User: The target is a bacterial transcriptional regulator of the AlpA family, or possibly one domain of it, and the binder is a nanobody.

Target sequence: MYLEENKTKEDYKRDLSNTKVLRMKELPDVVGAKSSTIYTWIREGKFPAPKKMQRISIWDKDVVENWVAEKLAS

Starting nanobody: QVKLQESGGGLVQPGESLTLSCAVSVRDFNFLSVGWYRQAPGKQREMVASIVTLFREVYLDSVKGRFTVSRDNTKNTVKLQMNSLKPEDTAIYYCNAIRLDGDDVEHYWGQGTQVTVSS

What does the site look like?

Model: It combines helices and loops. The target offers nonpolar side chains at P28, V30, W41, V68 and L72, with charged K34, K46, E65 and K71 among them. The nanobody meets this surface with CDR1, CDR2 and CDR3. Numbering runs sequentially along each chain and follows no antibody scheme. All structures and outcomes here are computed, not measured in experiments.

User: Each round edits the incumbent, the best design so far. What does F to S at position 31, in CDR1, do?

Model: It ranks lower. F31 lies against the target's P28, G32, A33 and K34, and with serine the binder has no reliable placement. A small polar group probably cannot replace the ring's broad contact.

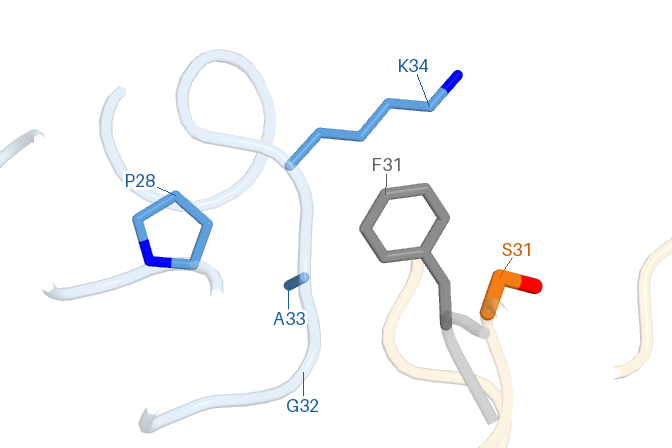
F to S at position 31 near target P28, G32, A33 and K34, with the old side chain gray, the new one orange and the target blue. Here and below, any dashes link polar atoms that lie close in one sampled model; some don't hold up in repeat predictions, and the text doesn't count them.

User: What about F to W at position 31, with L to I at position 100 and D to I at position 103 in CDR3?

Model: The combination comes out behind, with an uncertain pose. Besides changing the CDR1 ring, it alters L100, which touches the target's W41, K71 and L72, and removes D103's salt bridge to target K46. No single edit can be blamed.

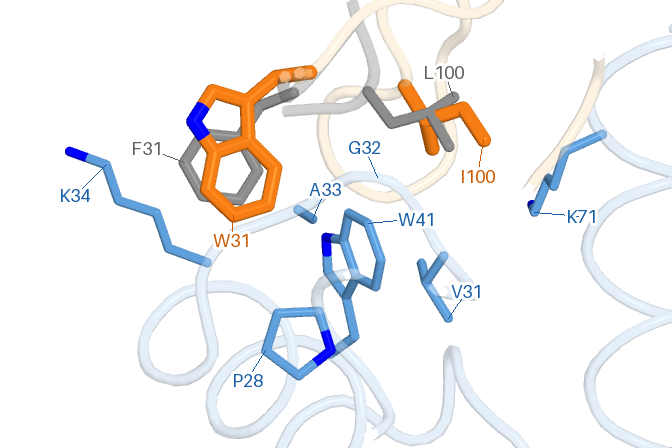
F to W at position 31 and L to I at position 100, with target P28, K34, W41 and K71.

User: And T to S at position 53, in CDR2?

Model: That ranks lower, and the pose is unresolved. T53 hydrogen-bonds to target E65 and rests against V68. Serine keeps the hydroxyl, so the missing methyl may matter for packing or for orienting that bond.

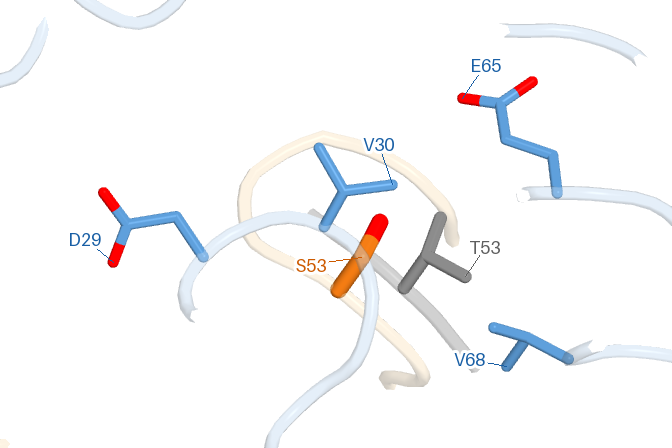
T to S at position 53 beside target E65 and V68.

User: How about S to F at position 33 in CDR1, L to R at position 54 and F to W at position 55 in CDR2?

Model: This comes out ahead and becomes the incumbent. Where S33 reaches only target L72, F33 spans the nonpolar V31, V68 and L72. R54 trades leucine's contacts with target K13 and V30 for a salt bridge to D29. W55 stays against target S17, K61 and E65 and adds a hydrogen bond to E65, which phenylalanine cannot donate. The pose also shifts, costing R56 its hydrogen bond to target N66, so this round cannot divide the credit.

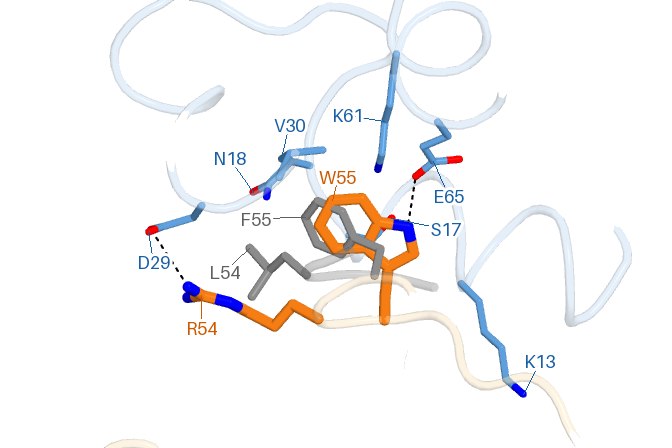
F to W at position 55 and L to R at position 54, with target S17, D29, K61 and E65.

User: What happens with F to L at position 33?

Model: It ranks far lower, with no dependable pose. Leucine is hydrophobic too, which suggests that covering the target's V31, V68 and L72 takes the ring's size or flat shape.

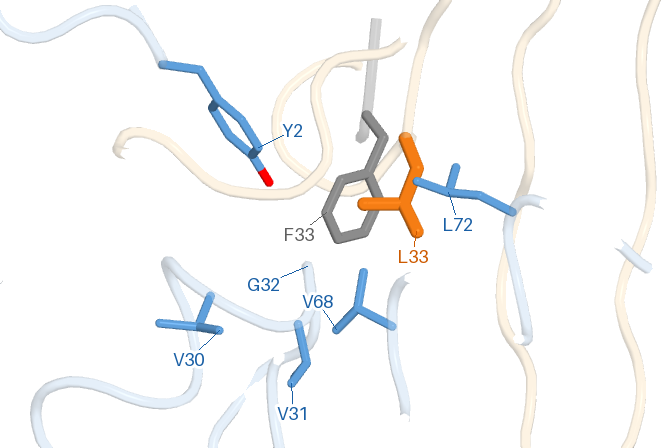
F to L at position 33 near target V31, V68 and L72.

User: Suppose we combine F to S at position 33, T to S at position 53 and R to L at position 54?

Model: The design falls far behind and cannot be placed with confidence. It gives up the ring on the nonpolar patch and the arginine paired with target D29, and trims a threonine that only grazes E65. Their separate effects are unknown.

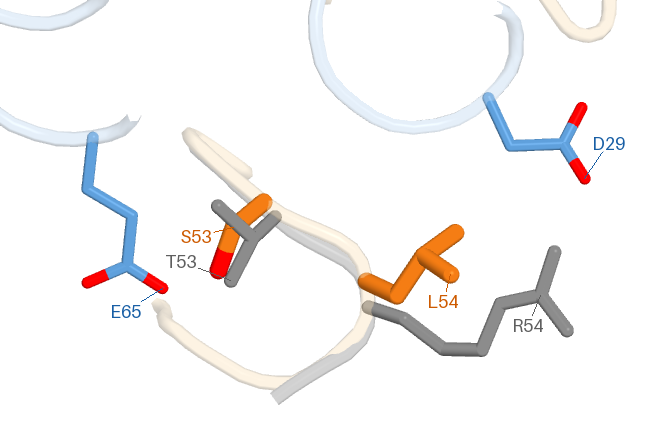
R to L at position 54 and T to S at position 53, overlaid on the earlier pose beside target D29 and E65.

User: What about F to W at position 31 alone?

Model: Tryptophan ranks lower. It meets the same target residues as phenylalanine, P28, G32, A33 and K34, so the contacts do not explain the drop.

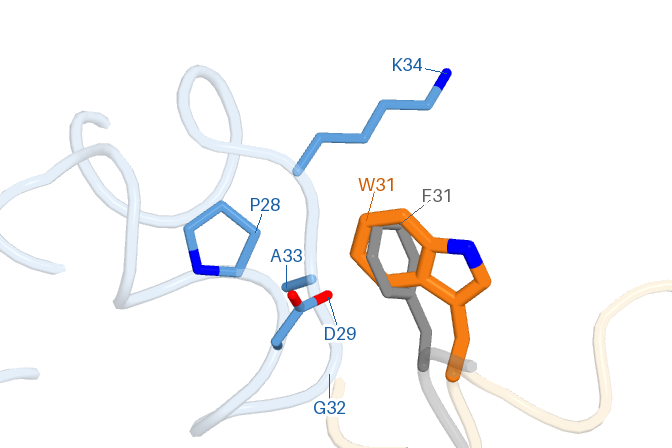
F to W at position 31 against target P28, G32, A33 and K34.

User: And F to G at position 33?

Model: Glycine comes out far behind, leaving the pose in doubt. It has no side chain to cover target V31, V68 and L72, and may also loosen the loop.

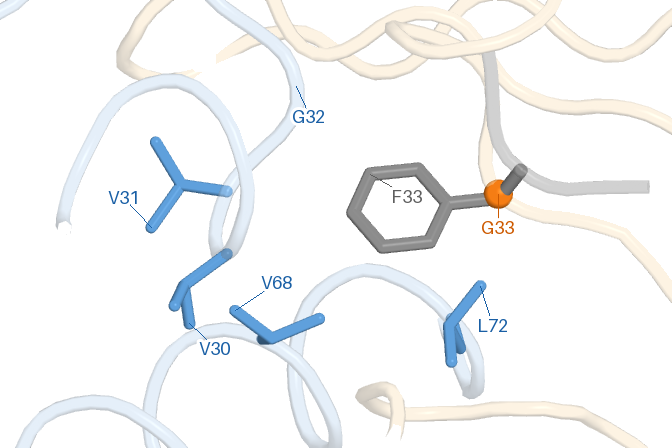
F to G at position 33 near target V31, V68 and L72.

User: How does W to S at position 55 fare?

Model: It ranks lower. W55 lies along target S17, K61 and E65 and hydrogen-bonds to E65, while serine makes no lasting contact. It is probably too short to reach.

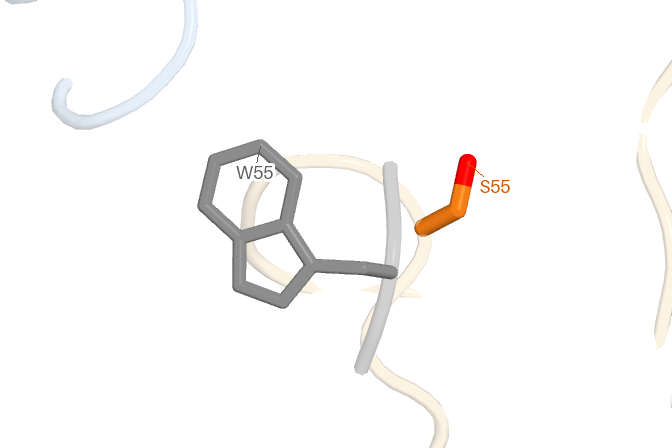
W to S at position 55, with the old binder overlaid on the new pose and no target residue near enough to draw.

User: And W to F at position 55?

Model: This comes out behind too. Phenylalanine keeps target K61 and E65 but loses S17 and the hydrogen bond. Tryptophan's larger ring and its NH both plausibly help.

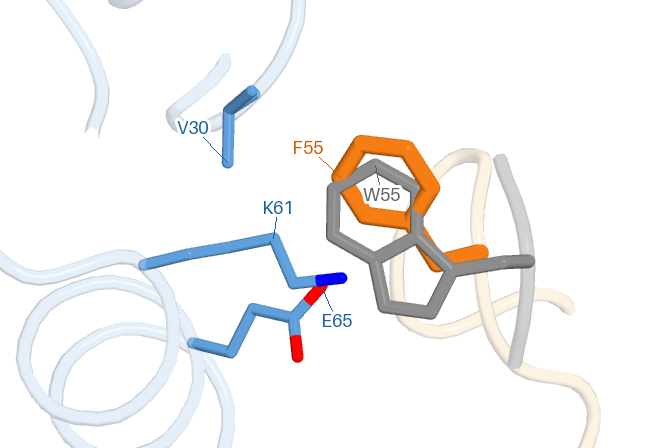
W to F at position 55, with the old binder overlaid on the new pose near target V30, K61 and E65.

User: What if F to D at position 33 and W to F at position 55 come with V to P at position 105, in CDR3?

Model: Together they rank far lower, without a credible pose. Aspartate brings a charge to the target's nonpolar patch, position 55 loses its hydrogen-bond donor, and proline replaces a valine touching target K71. The charge is a likely problem, but it is not isolated.

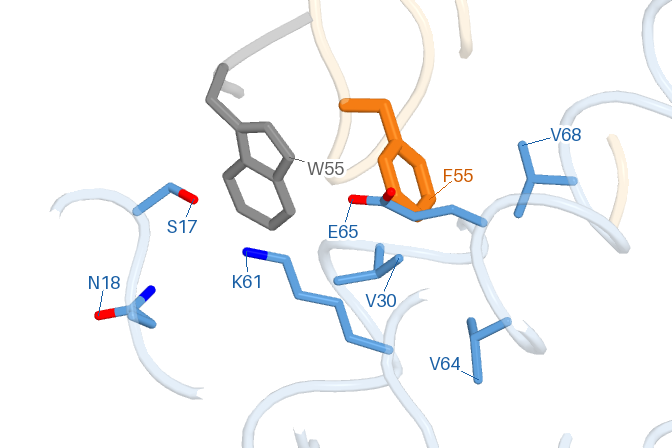
W to F at position 55, overlaid on the earlier pose near target S17, K61 and E65.

User: Then F to I at position 33, V to P at position 52 in CDR2, and L to I at position 100?

Model: The prediction puts this behind and finds no firm placement. All three alter nonpolar contacts: F33 with target V31, V68 and L72, V52 with L72, and L100 with W67 and K71. The replacements are nonpolar too, so shape may be the issue.

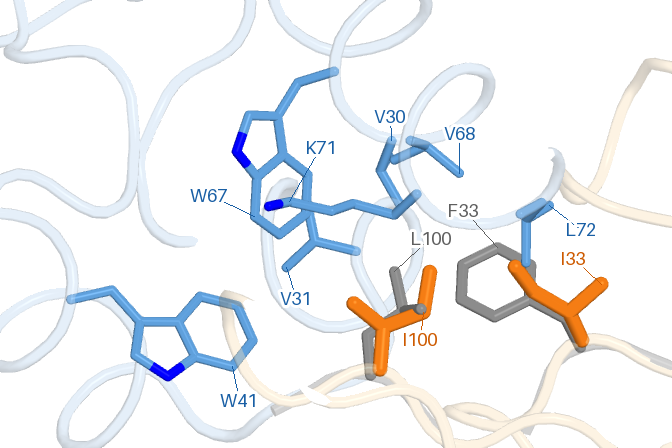
L to I at position 100 and F to I at position 33, overlaid on the earlier pose near target V31, W67, V68 and L72.

User: What does V to P at position 105 do alone?

Model: It ranks far higher and is carried forward. V105 rests on target K71, whereas proline only brushes K71 and S74. Elsewhere, V52 regains target A69, and T53 and R56 hydrogen-bond to E65 and N66. Some contacts go, including W55's hydrogen bond and L100's contact with target W67. Proline restricts the backbone, so it may hold CDR3 in a shape that lets CDR2 seat better.

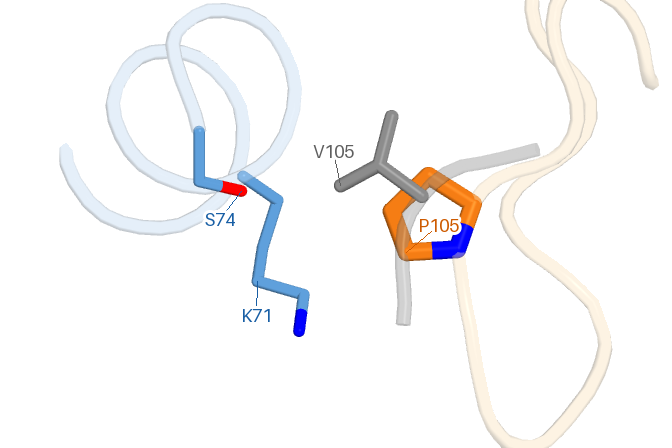
V to P at position 105 beside target K71 and S74.

User: And L to M at position 100?

Model: Methionine ranks lower. It keeps leucine's contacts with target K71 and L72, adding G32 and a backbone hydrogen bond to K71. However, V52 leaves target V68 and A69, and F33 leaves G32. The local gains may come at the expense of packing in the other loops.

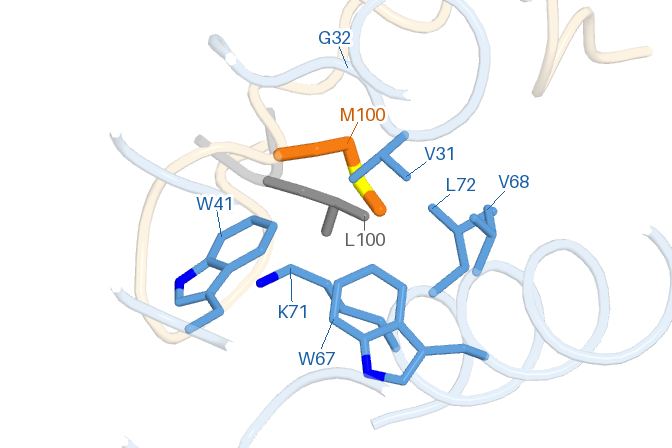
L to M at position 100 near target G32, K71 and L72.

User: What about F to I at position 31?

Model: It comes out behind. Of the target's P28, G32, A33 and K34, isoleucine retains only G32. The hydrogen bond to target E65 also passes from T53 to W55. A branched side chain seems to cover this stretch less well than a flat ring.

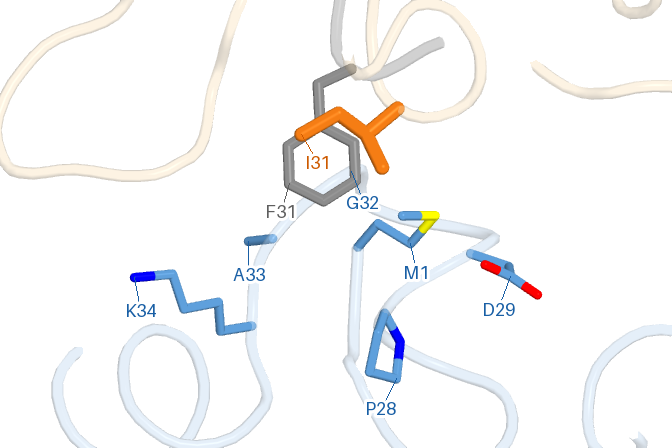
F to I at position 31 near target P28, G32, A33 and K34.

User: How does G to F at position 102, in CDR3, fare?

Model: It ranks far lower. G102 skims target T37 and W41, and the ring makes only glancing contact with W41, K46 and K71. Meanwhile V52 loses target V68 and A69, and T53 loses its bond to E65. The bulk may be unseating CDR2.

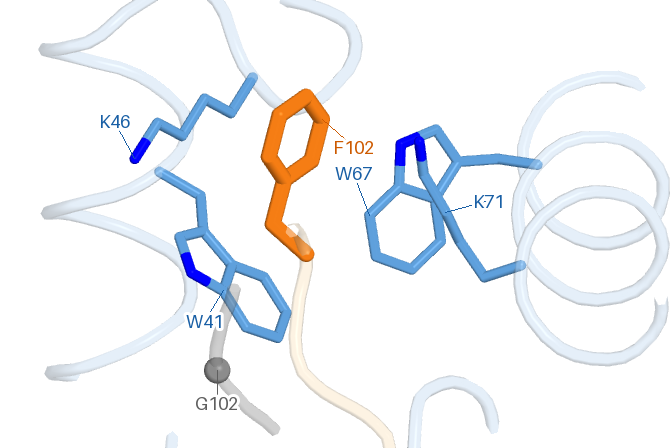
G to F at position 102, with the old binder overlaid on the new pose near target W41, K46 and K71.

User: And G to M at position 102?

Model: Methionine comes out behind, only grazing target W41. The contacts say little about why, though the loop may need glycine's small size or backbone freedom.

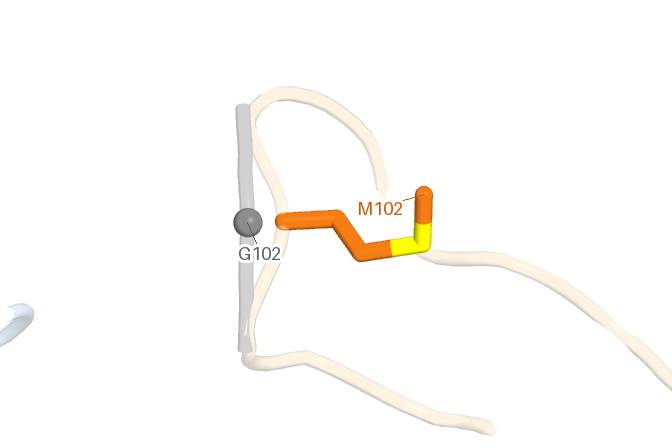
G to M at position 102, with no target residue near enough to draw.

User: What does W to F at position 55 do in the present incumbent?

Model: It ranks lower. W55 now spans target L16, S17, V30, K61 and E65, while phenylalanine reaches only L16 and S17. With no hydrogen bond to E65 at stake here, ring size looks important in itself.

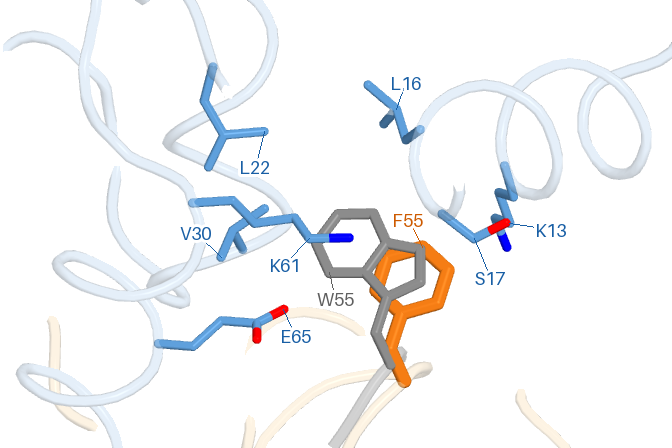
W to F at position 55 among target L16, S17, V30, K61 and E65.

User: And D to I at position 101, in CDR3?

Model: Isoleucine ranks higher and joins the incumbent. D101 touches target A33, hydrogen-bonds to T37 and forms a salt bridge with K34, yet I101 has no persistent target contact. Around it, L100 moves from target K71 and L72 to W67, D103 gains W41 and K46, and W55 loses S17. Releasing the aspartate may let CDR3 settle better, although the contacts do not establish that.

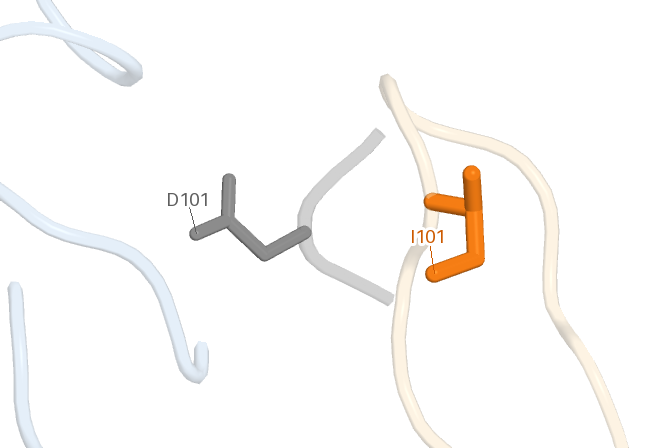
D to I at position 101, with the old binder overlaid on the new pose and no target residue near enough to draw.

User: Which design is best overall?

Model: The one carrying F33, R54, W55, I101 and P105. It ranks far higher than the start, and its predicted interface is confident.

Final sequence: QVKLQESGGGLVQPGESLTLSCAVSVRDFNFLFVGWYRQAPGKQREMVASIVTRWREVYLDSVKGRFTVSRDNTKNTVKLQMNSLKPEDTAIYYCNAIRLIGDDPEHYWGQGTQVTVSS

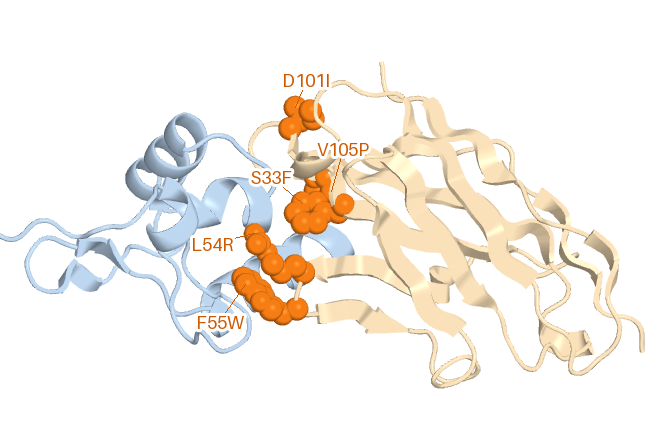
The final complex, with the target pale blue, the binder pale orange and side chains that differ from the start as orange spheres.

User: So what does this target want from a binder?

Model: The predictions favor three aromatic anchors. Binder F31 covers target P28 and G32 to K34, and F33 covers V31, G32, V68 and L72. W55 spans target L16, L22, V30, K61 and E65, hydrogen-bonding to the L16 backbone. Nonpolar V52, I98 and L100 add contacts with the target's V68, A69, L72 and W67.

Polar partners complete the modelled interface. T53 hydrogen-bonds to target E65, while R56 pairs with its charge and bonds to N66. D103 forms a salt bridge with target K71, and the G102 backbone bonds to W41. R54 is retained, but it shows no final contact and its own value is unproven.

In CDR3, the predictions favor proline at 105 and isoleucine over aspartate at 101, probably for loop shape. They argue against smaller side chains at 31, 33, 53 or 55, tryptophan at 31, methionine at 100 and bulk at 102.